A nanobody against a DUF3846 domain-containing protein

The target was a DUF3846 domain-containing protein from Eubacteriales. The structures and binding effects described here, however plausible, were computed and not measured.

Target sequence: MNVLIVEPGVEPYEAEIDGSLASMQAIVGGRIEAAYPYDDPVAIVCNDEGMMNGMELNRKISSHSVIAGPFFVCGLGKEDFVSLPPDLMEKYKAKFHDAHQFAIINDKVMAFPVPPRPHGPEGDLGQKPKPTKGHDDR

Starting nanobody: QVQLVESGGGLVQAGDSLRLSCAASGRSLSISLDGWFRQAPGKERERVASISSLIFITDYADSVKGRFTISRDNAKRTLYLQMNTLKPEDTAVYYCAARFGPDNIYWGQGTQVTVSS

Predicted starting complex, target first:
Amino acid sequence: MNVLIVEPGVEPYEAEIDGSLASMQAIVGGRIEAAYPYDDPVAIVCNDEGMMNGMELNRKISSHSVIAGPFFVCGLGKEDFVSLPPDLMEKYKAKFHDAHQFAIINDKVMAFPVPPRPHGPEGDLGQKPKPTKGHDDR
Amino acid sequence: QVQLVESGGGLVQAGDSLRLSCAASGRSLSISLDGWFRQAPGKERERVASISSLIFITDYADSVKGRFTISRDNAKRTLYLQMNTLKPEDTAVYYCAARFGPDNIYWGQGTQVTVSS
């Protein structure tokens, strides 16, 4: 399953994962949660406790929504996650290319585009995230 | 297919509390429990409360702010609505909603809440 990985401060990169729950949890650093903020047939898969665990703010993805911690973008099949199609891979690479720096201005979270760090020389799965303290297998 | 089952409705008096539950059946990791809606007789379905997986917003209709609380138990795949200080105008069928993708919204059958004065 080909996905687009987006890490705080880092240029988005394509990776191949086996599509298991464990492979998805390894990317997000804990239990997964899916969100559908766009009209494209894509899922944003993120950590369901990212903000509560104090993870670094990653990207503002809409006027009202910010993701904390690593996330990935994948495609949608009938009832499951599938590979991100090549055209959508390119679209979302471009969309998330710039990293975000965050500030609170007038009690609002503002995001400012900044140049990303390059993705490191590590393999397609990247660095293993640290485990959370949760008990659930999700 | 995913099924949503609401429960916890009933007939209560003004000032009472109820807790609604919505359980998602099926094994899809892609289902996102989205929120609670209600429909009173002769009115359109309206959003009551939503919860965002994207970390900043539980959102409430103005008419229920401070009285209703949405919550989610991801381990049980269950959405909750705690309804305090119920009023007769809260009388409606309450529905939970879930998403799979941008255009696929799943609705439960609903649970009736009736608040007498």

Numbering is sequential along each chain, not by an antibody scheme. The starting binder engaged the target with all three CDR loops. In CDR1, Ser30 hydrogen-bonded to the target's Tyr36 and Glu79, and Ser32 to the backbone of target Ala34. In CDR2, Leu54 nestled among the target's Ala35, Ile61, Ser65 and Ile67. In CDR3, Phe100 lay along the target loop from Leu76 to Asp80, while Arg99 and Pro102 met the target's Tyr36 and Asp39, respectively.

1. In this model, changing Ser30 to Phe, Phe100 to Lys and Pro102 to Tyr appeared to leave the binder worse at binding the target. The variant could not be placed reliably, so its contacts were unknown. Losing the Ser30 hydroxyl or the Phe100 ring may have mattered. The starting design was retained.

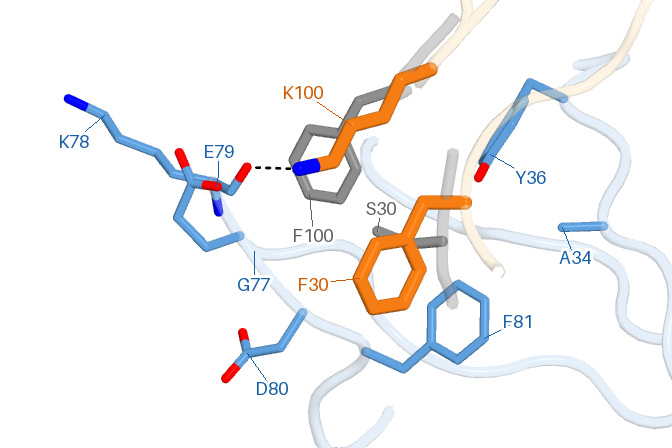
Phe100 to Lys and Ser30 to Phe, with old side chains gray, new ones orange, and target residues, including Tyr36, Glu79 and Phe81, blue. Here and below, any dashes link polar atoms that lie close in one sampled model; the text counts only contacts that most of the models share.

2. Engineered into the best design so far, Gly101 to Thr was predicted to loosen binding greatly. Glycine had only grazed the target's Tyr36 and Leu76, and no dependable pose emerged with threonine. The loop may have needed glycine's small size or backbone freedom.

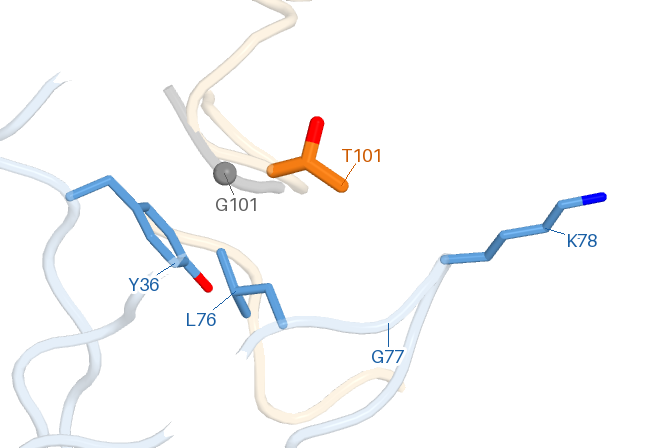
Gly101 to Thr near the target's Tyr36 and Leu76.

3. Introducing Leu29 to Val, Leu54 to Val and Phe56 to Ile left predicted affinity about the same. Val29 rested on target Ile32. Val54 kept target Ile67 but exchanged its other partners for Met51 and Val66, which Ile56 also reached, along with Val109. Rearranging these nonpolar contacts brought no net gain, and the changes were not kept.

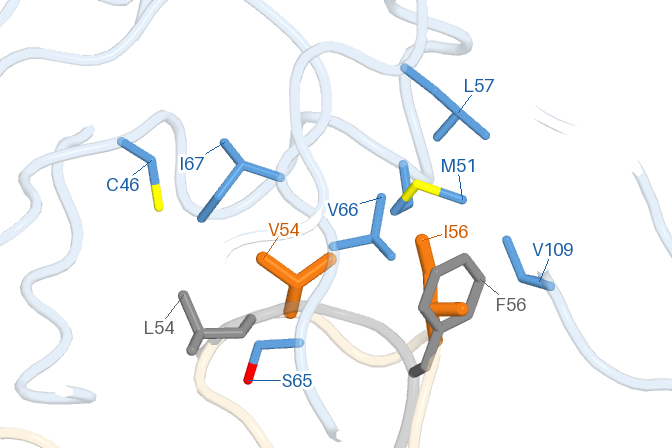
Leu54 to Val and Phe56 to Ile near the target's Met51, Val66 and Ile67.

4. The combined change of Ile55 to Trp, Arg99 to Gln and Pro102 to Ile badly hurt modelled binding. The old residues had touched the target's Met51, Val66, Tyr36 and Asp39, but the variant's placement was uncertain. Tryptophan may have crowded CDR2, although the CDR3 changes could equally have been responsible.

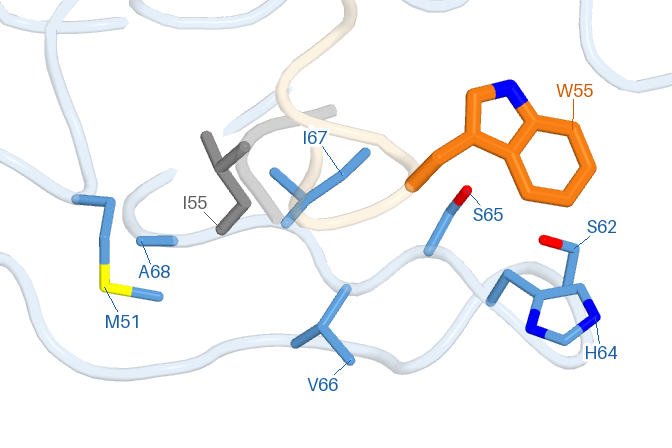
Ile55 to Trp, laid onto the earlier pose, near the target's Met51 and Val66.

5. Changing Phe56 to Trp and Pro102 to His appeared to leave the modelled binder no better or worse at binding. Trp56 reached target Met51, whereas phenylalanine had lacked a steady partner. His102 kept proline's contact with target Asp39, hydrogen-bonded to it, and also touched target Tyr38. The extra contacts gave no evident advantage, and neither change was kept.

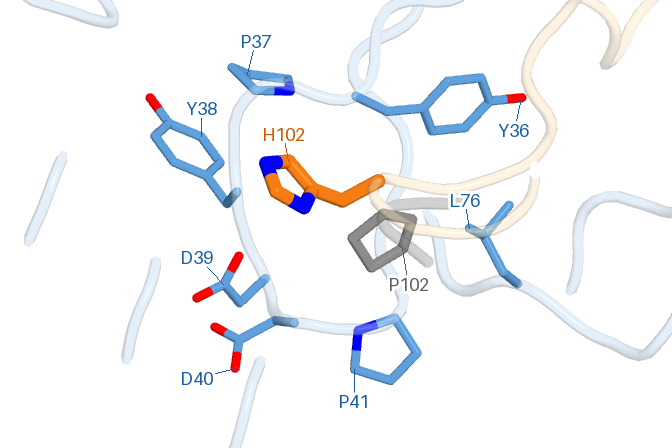
Pro102 to His near the target's Tyr38 and Asp39.

6. Built into the best design so far, Ser32 to Leu loosened predicted binding. Serine had hydrogen-bonded to the backbone of target Ala34 and rested against target Tyr36. No reliable pose was found with leucine, whose larger side chain cannot hydrogen-bond and perhaps fitted poorly so near the target's backbone.

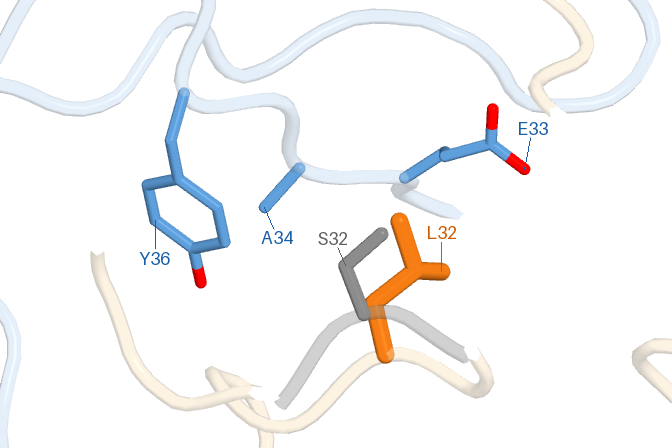
Ser32 to Leu near the target's Glu33, Ala34 and Tyr36.

7. Introducing Ser30 to Leu and Phe100 to Gly increased predicted affinity. Leu30 gave up serine's hydrogen bond to target Glu79, kept its backbone bond to target Tyr36, and spread over the target's Leu76, Glu79, Asp80 and Phe81. Gly100 abandoned that loop, so leucine seemed to take over part of the surface vacated by the ring. Binder Leu29 also gained contact with target Phe81. Both changes were carried forward, their separate effects unknown.

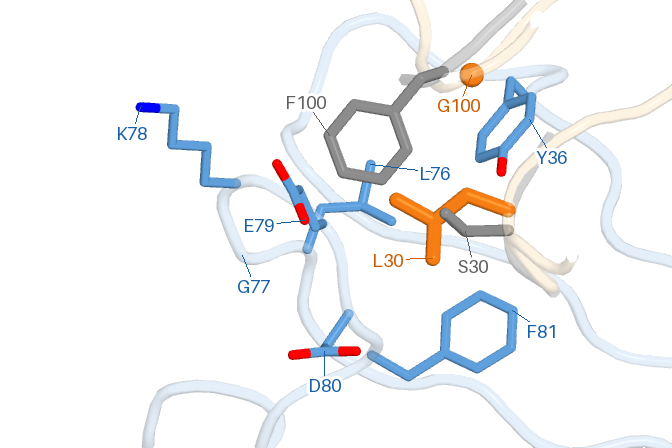
Ser30 to Leu and Phe100 to Gly near the target's Tyr36 and Leu76 through Phe81.

8. The joint change of Leu29 to Tyr, Ser52 to Glu and Gly100 to Phe helped computed binding. The pose shifted, and the restored Phe100 covered the target's Leu76, Glu79, Asp80 and Phe81, while Leu30 withdrew from the first three. Tyr29 held the target's nonpolar Leu21, Ile32 and Phe81 but lost leucine's contact with Arg138. Glu52 found no steady partner. Binder Arg27 gained a salt bridge to target Asp80, and binder Arg99 a hydrogen bond to the target's Tyr36 backbone. The two rings plausibly improved packing, though no change was isolated. All three were kept.

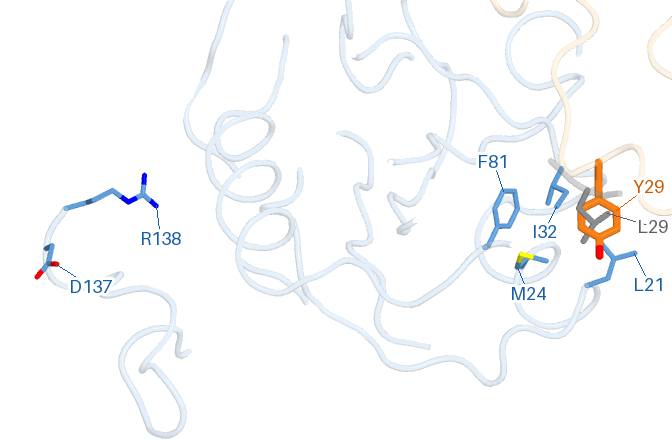
Leu29 to Tyr near the target's Leu21, Met24, Ile32 and Phe81.

9. In this model, Tyr29 to Leu, Leu30 to Phe and Arg99 to Ile appeared to leave the binder far worse at binding. Phe30 kept the backbone bond to target Tyr36, and Ile99 leaned on that residue without arginine's hydrogen bond. Leu29 lost steady contact altogether, and the binder's Arg27 salt bridge disappeared. Leucine had made contacts at position 29 earlier, so the combination may have dislodged CDR1.

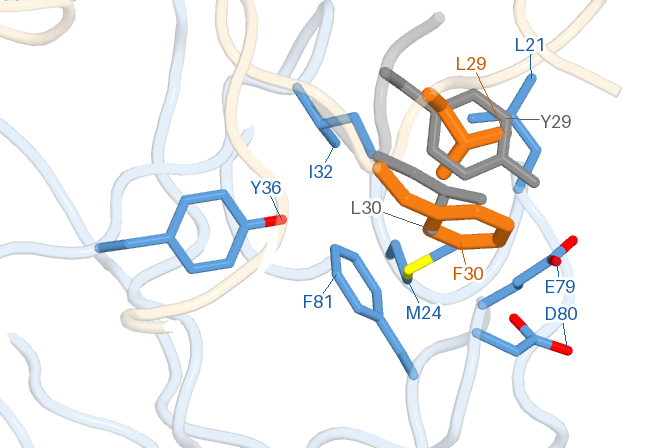
Leu30 to Phe and Tyr29 to Leu near the target's Ile32, Tyr36 and Phe81.

10. Engineered into the best design so far, Arg27 to Lys roughly preserved predicted binding. Lysine maintained the salt bridge to target Asp80, which binder Leu30 now also touched. Either positive side chain apparently served here, and arginine stayed.

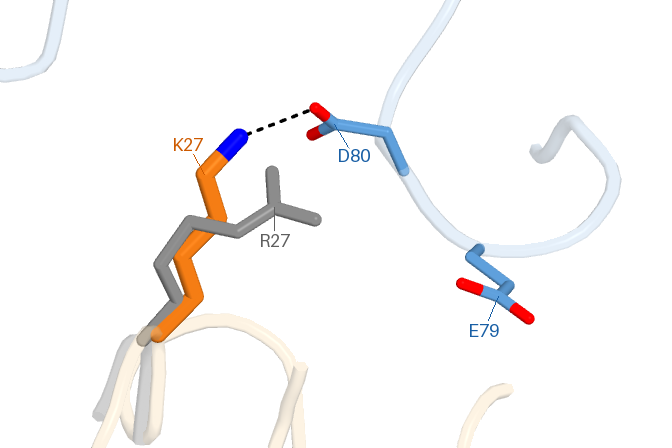
Arg27 to Lys near the target's Glu79 and Asp80.

11. Introducing Tyr29 to Glu, Arg99 to Asp and Pro102 to Gly sharply decreased predicted affinity. With no trustworthy pose, any explanation was tentative. Glutamate would bring charge to tyrosine's nonpolar site, and aspartate would add negative charge near an already acidic surface. Glycine would forfeit proline's packing against the target's Asp39 and Asp40.

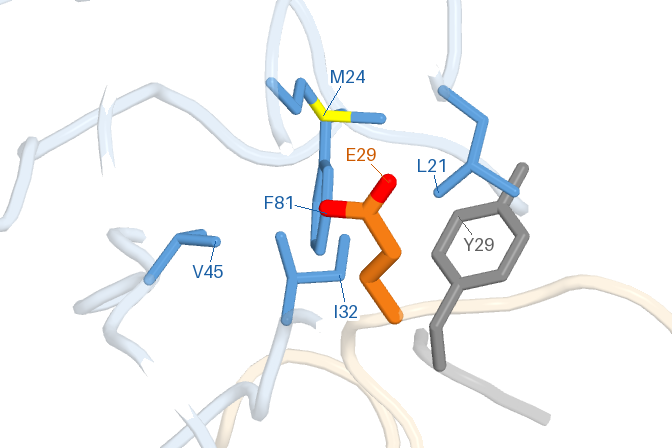
Tyr29 to Glu, laid onto the earlier pose, near the target's Leu21, Ile32 and Phe81.

12. The combined change of Ser53 to Asn, Leu54 to Gln and Gly101 to Val severely hurt modelled binding. Asn53 met target Glu33, Gln54 left target Ala35 and hydrogen-bonded to the target's Asn47 backbone, and Val101 pressed on target Leu76. Despite further new hydrogen bonds, the binder's Tyr29 and Phe100 both lost target Phe81. The result echoed the earlier replacement of Gly101, although a polar residue at position 54 may also have been costly.

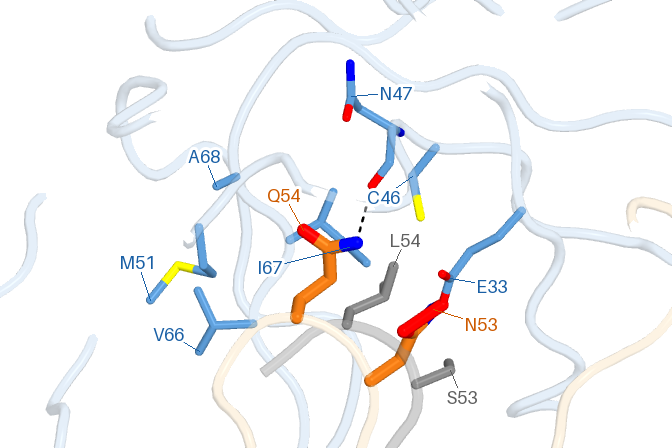
Leu54 to Gln and Ser53 to Asn near the target's Glu33, Asn47 and Ile67, with the old binder laid onto the new pose.

13. In this model, Ile55 to Ser appeared to leave the binder better at binding. Isoleucine had touched the target's His64 and Ser65, whereas serine kept only His64. Farther away, the binder's framework Arg77 gained a hydrogen bond to the backbone of target Ile32, though it also approached the target's like-charged Arg31. A small polar residue may have let the binder settle more comfortably, but the local contacts did not explain the gain. Ser55 was carried forward.

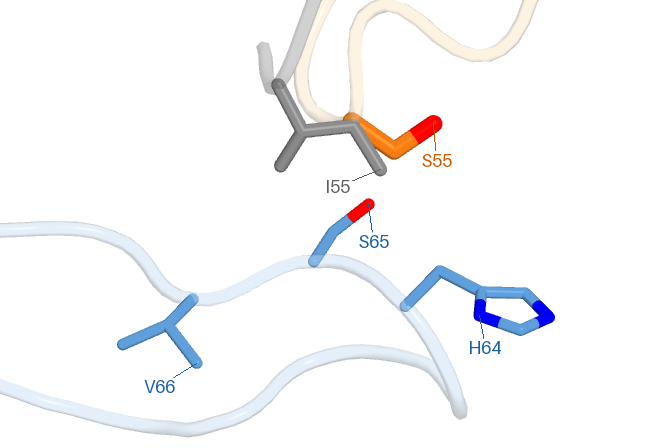
Ile55 to Ser near the target's His64, Ser65 and Val66.

14. Built into the best design so far, Leu30 to Gly and Ser53 to Ala greatly loosened computed binding. Gly30 retained the backbone bond to target Tyr36 but lost target Phe81, while position 53 remained marginal. New polar contacts elsewhere, including a salt bridge from binder Arg72 to target Glu33, did not compensate. The missing leucine side chain was the likelier cause, though it was not tested alone.

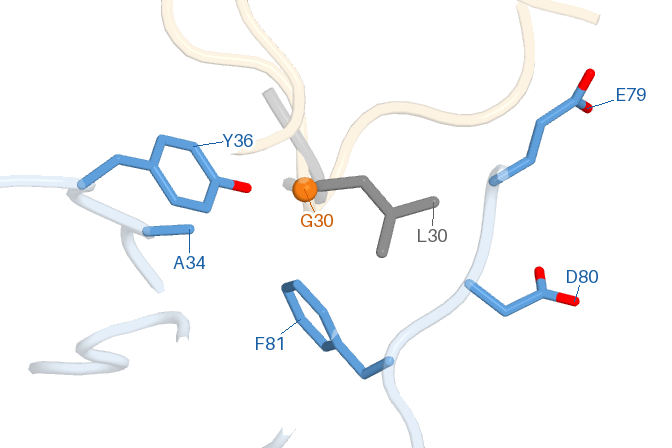
Leu30 to Gly near the target's Tyr36 and Phe81.

15. Introducing Arg27 to Leu, Ile57 to Leu and Phe100 to Leu greatly decreased predicted affinity. Leu27 could not form the salt bridge to target Asp80, and Leu100 no longer reached the target's Asp80 or Phe81. Binder Tyr29 also lost target Met24. Leu57 still touched target His64, which made the other two changes the stronger suspects.

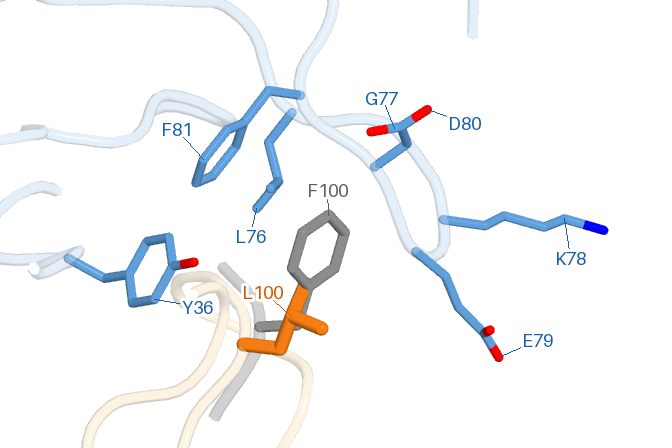
Phe100 to Leu near the target's Leu76, Asp80 and Phe81.

16. The Phe100 to Leu change on its own hurt predicted binding. Leucine again kept the target's Leu76 and Glu79 but lost Asp80 and Phe81, suggesting that a broad ring spanned this loop better. The decline was smaller than in the preceding trial, implying that the changes at positions 27 and 57 had together added a cost.

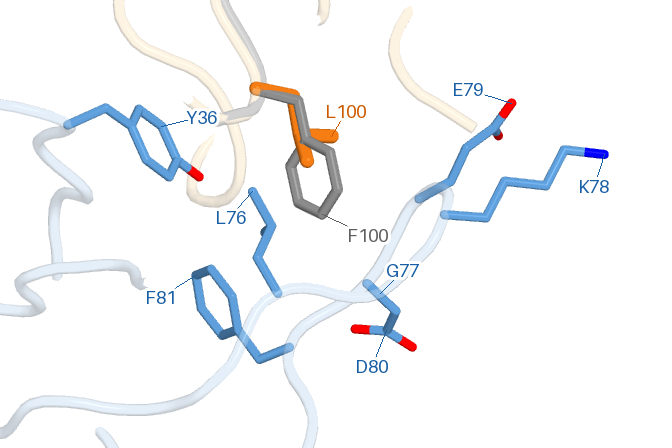
Phe100 to Leu beside the target's Tyr36 and Leu76 through Phe81.

17. Changing Arg99 to Trp, Phe100 to Lys and Pro102 to Tyr appeared to leave the modelled binder far worse at binding. Lys100 traded the ring's broad packing for a hydrogen bond to the backbone of target Lys78. Trp99 only brushed target Tyr36, and Tyr102 kept target Asp39 but lost Asp40. Packing thinned at all three positions, so the cost may have been shared.

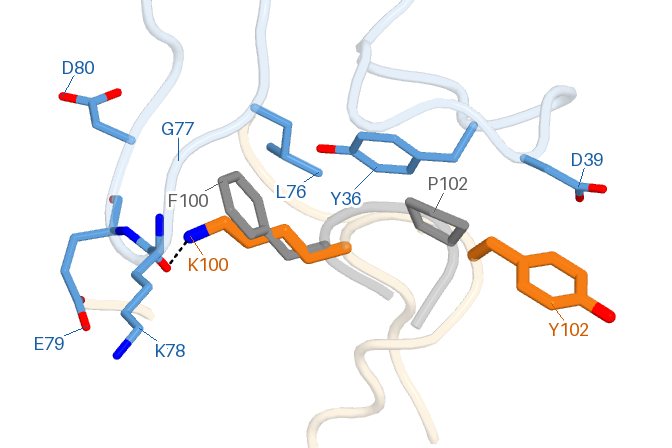
Phe100 to Lys and Pro102 to Tyr near the target's Asp39 and Lys78.

18. Engineered into the best design so far, Phe100 to Pro was predicted to loosen binding greatly. In place of the ring's hold on the loop, proline merely skimmed the target's Tyr36 and Leu76, and binder Pro102 lost target Asp40. Proline's short reach, perhaps compounded by its constrained backbone, could explain why it fared worse than leucine.

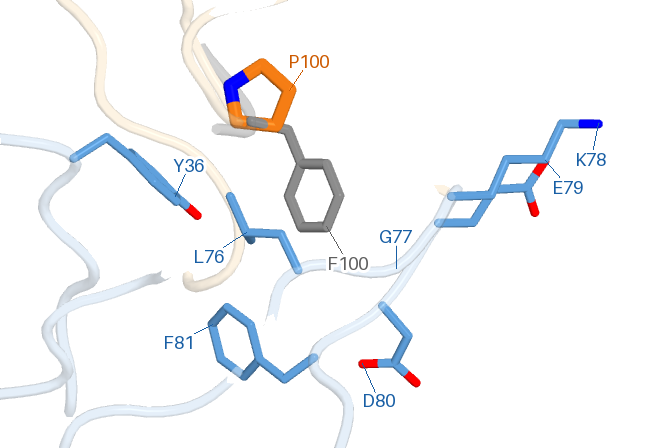
Phe100 to Pro near the target's Tyr36, Leu76 and Phe81.

The best design overall came from trial 13. It differed from the start by Leu29 to Tyr, Ser30 to Leu, Ser52 to Glu and Ile55 to Ser, with Phe100 removed and then restored. It was predicted to bind far better than the start, through a confidently modelled interface.

Final sequence: QVQLVESGGGLVQAGDSLRLSCAASGRSYLISLDGWFRQAPGKERERVASIESLSFITDYADSVKGRFTISRDNAKRTLYLQMNTLKPEDTAVYYCAARFGPDNIYWGQGTQVTVSS

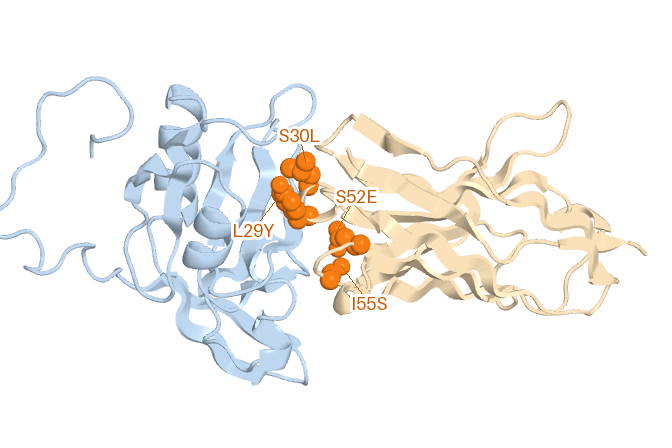
The whole final complex, with the target pale blue, the binder pale orange, and side chains that differ from the start as orange spheres.

The predictions favored a binder that gathered large hydrophobic side chains around target Phe81. Tyr29 also covered the target's Leu21, Met24 and Ile32, Leu30 added a backbone bond to target Tyr36, and Phe100 spanned the target loop from Leu76. Of these, only Phe100 was supported by single changes. Around this core, the favored binder had a positive residue at position 27 facing target Asp80, an aliphatic residue at 54 against target Ile67, serines at 32 and 55, and glycine at 101. Its Arg99 and Pro102 lay against the target's Tyr36 and acidic Asp39 and Asp40, respectively.

The predictions argued against leucine at position 32, branched residues at 101, and leucine or proline in place of Phe100. Less certainly, because the changes came in groups, they disfavored glycine or phenylalanine at 30, acids at 29 and 99, and lysine at 100. Extra hydrogen bonds elsewhere did not rescue predicted binding when the packing around target Phe81 was lost.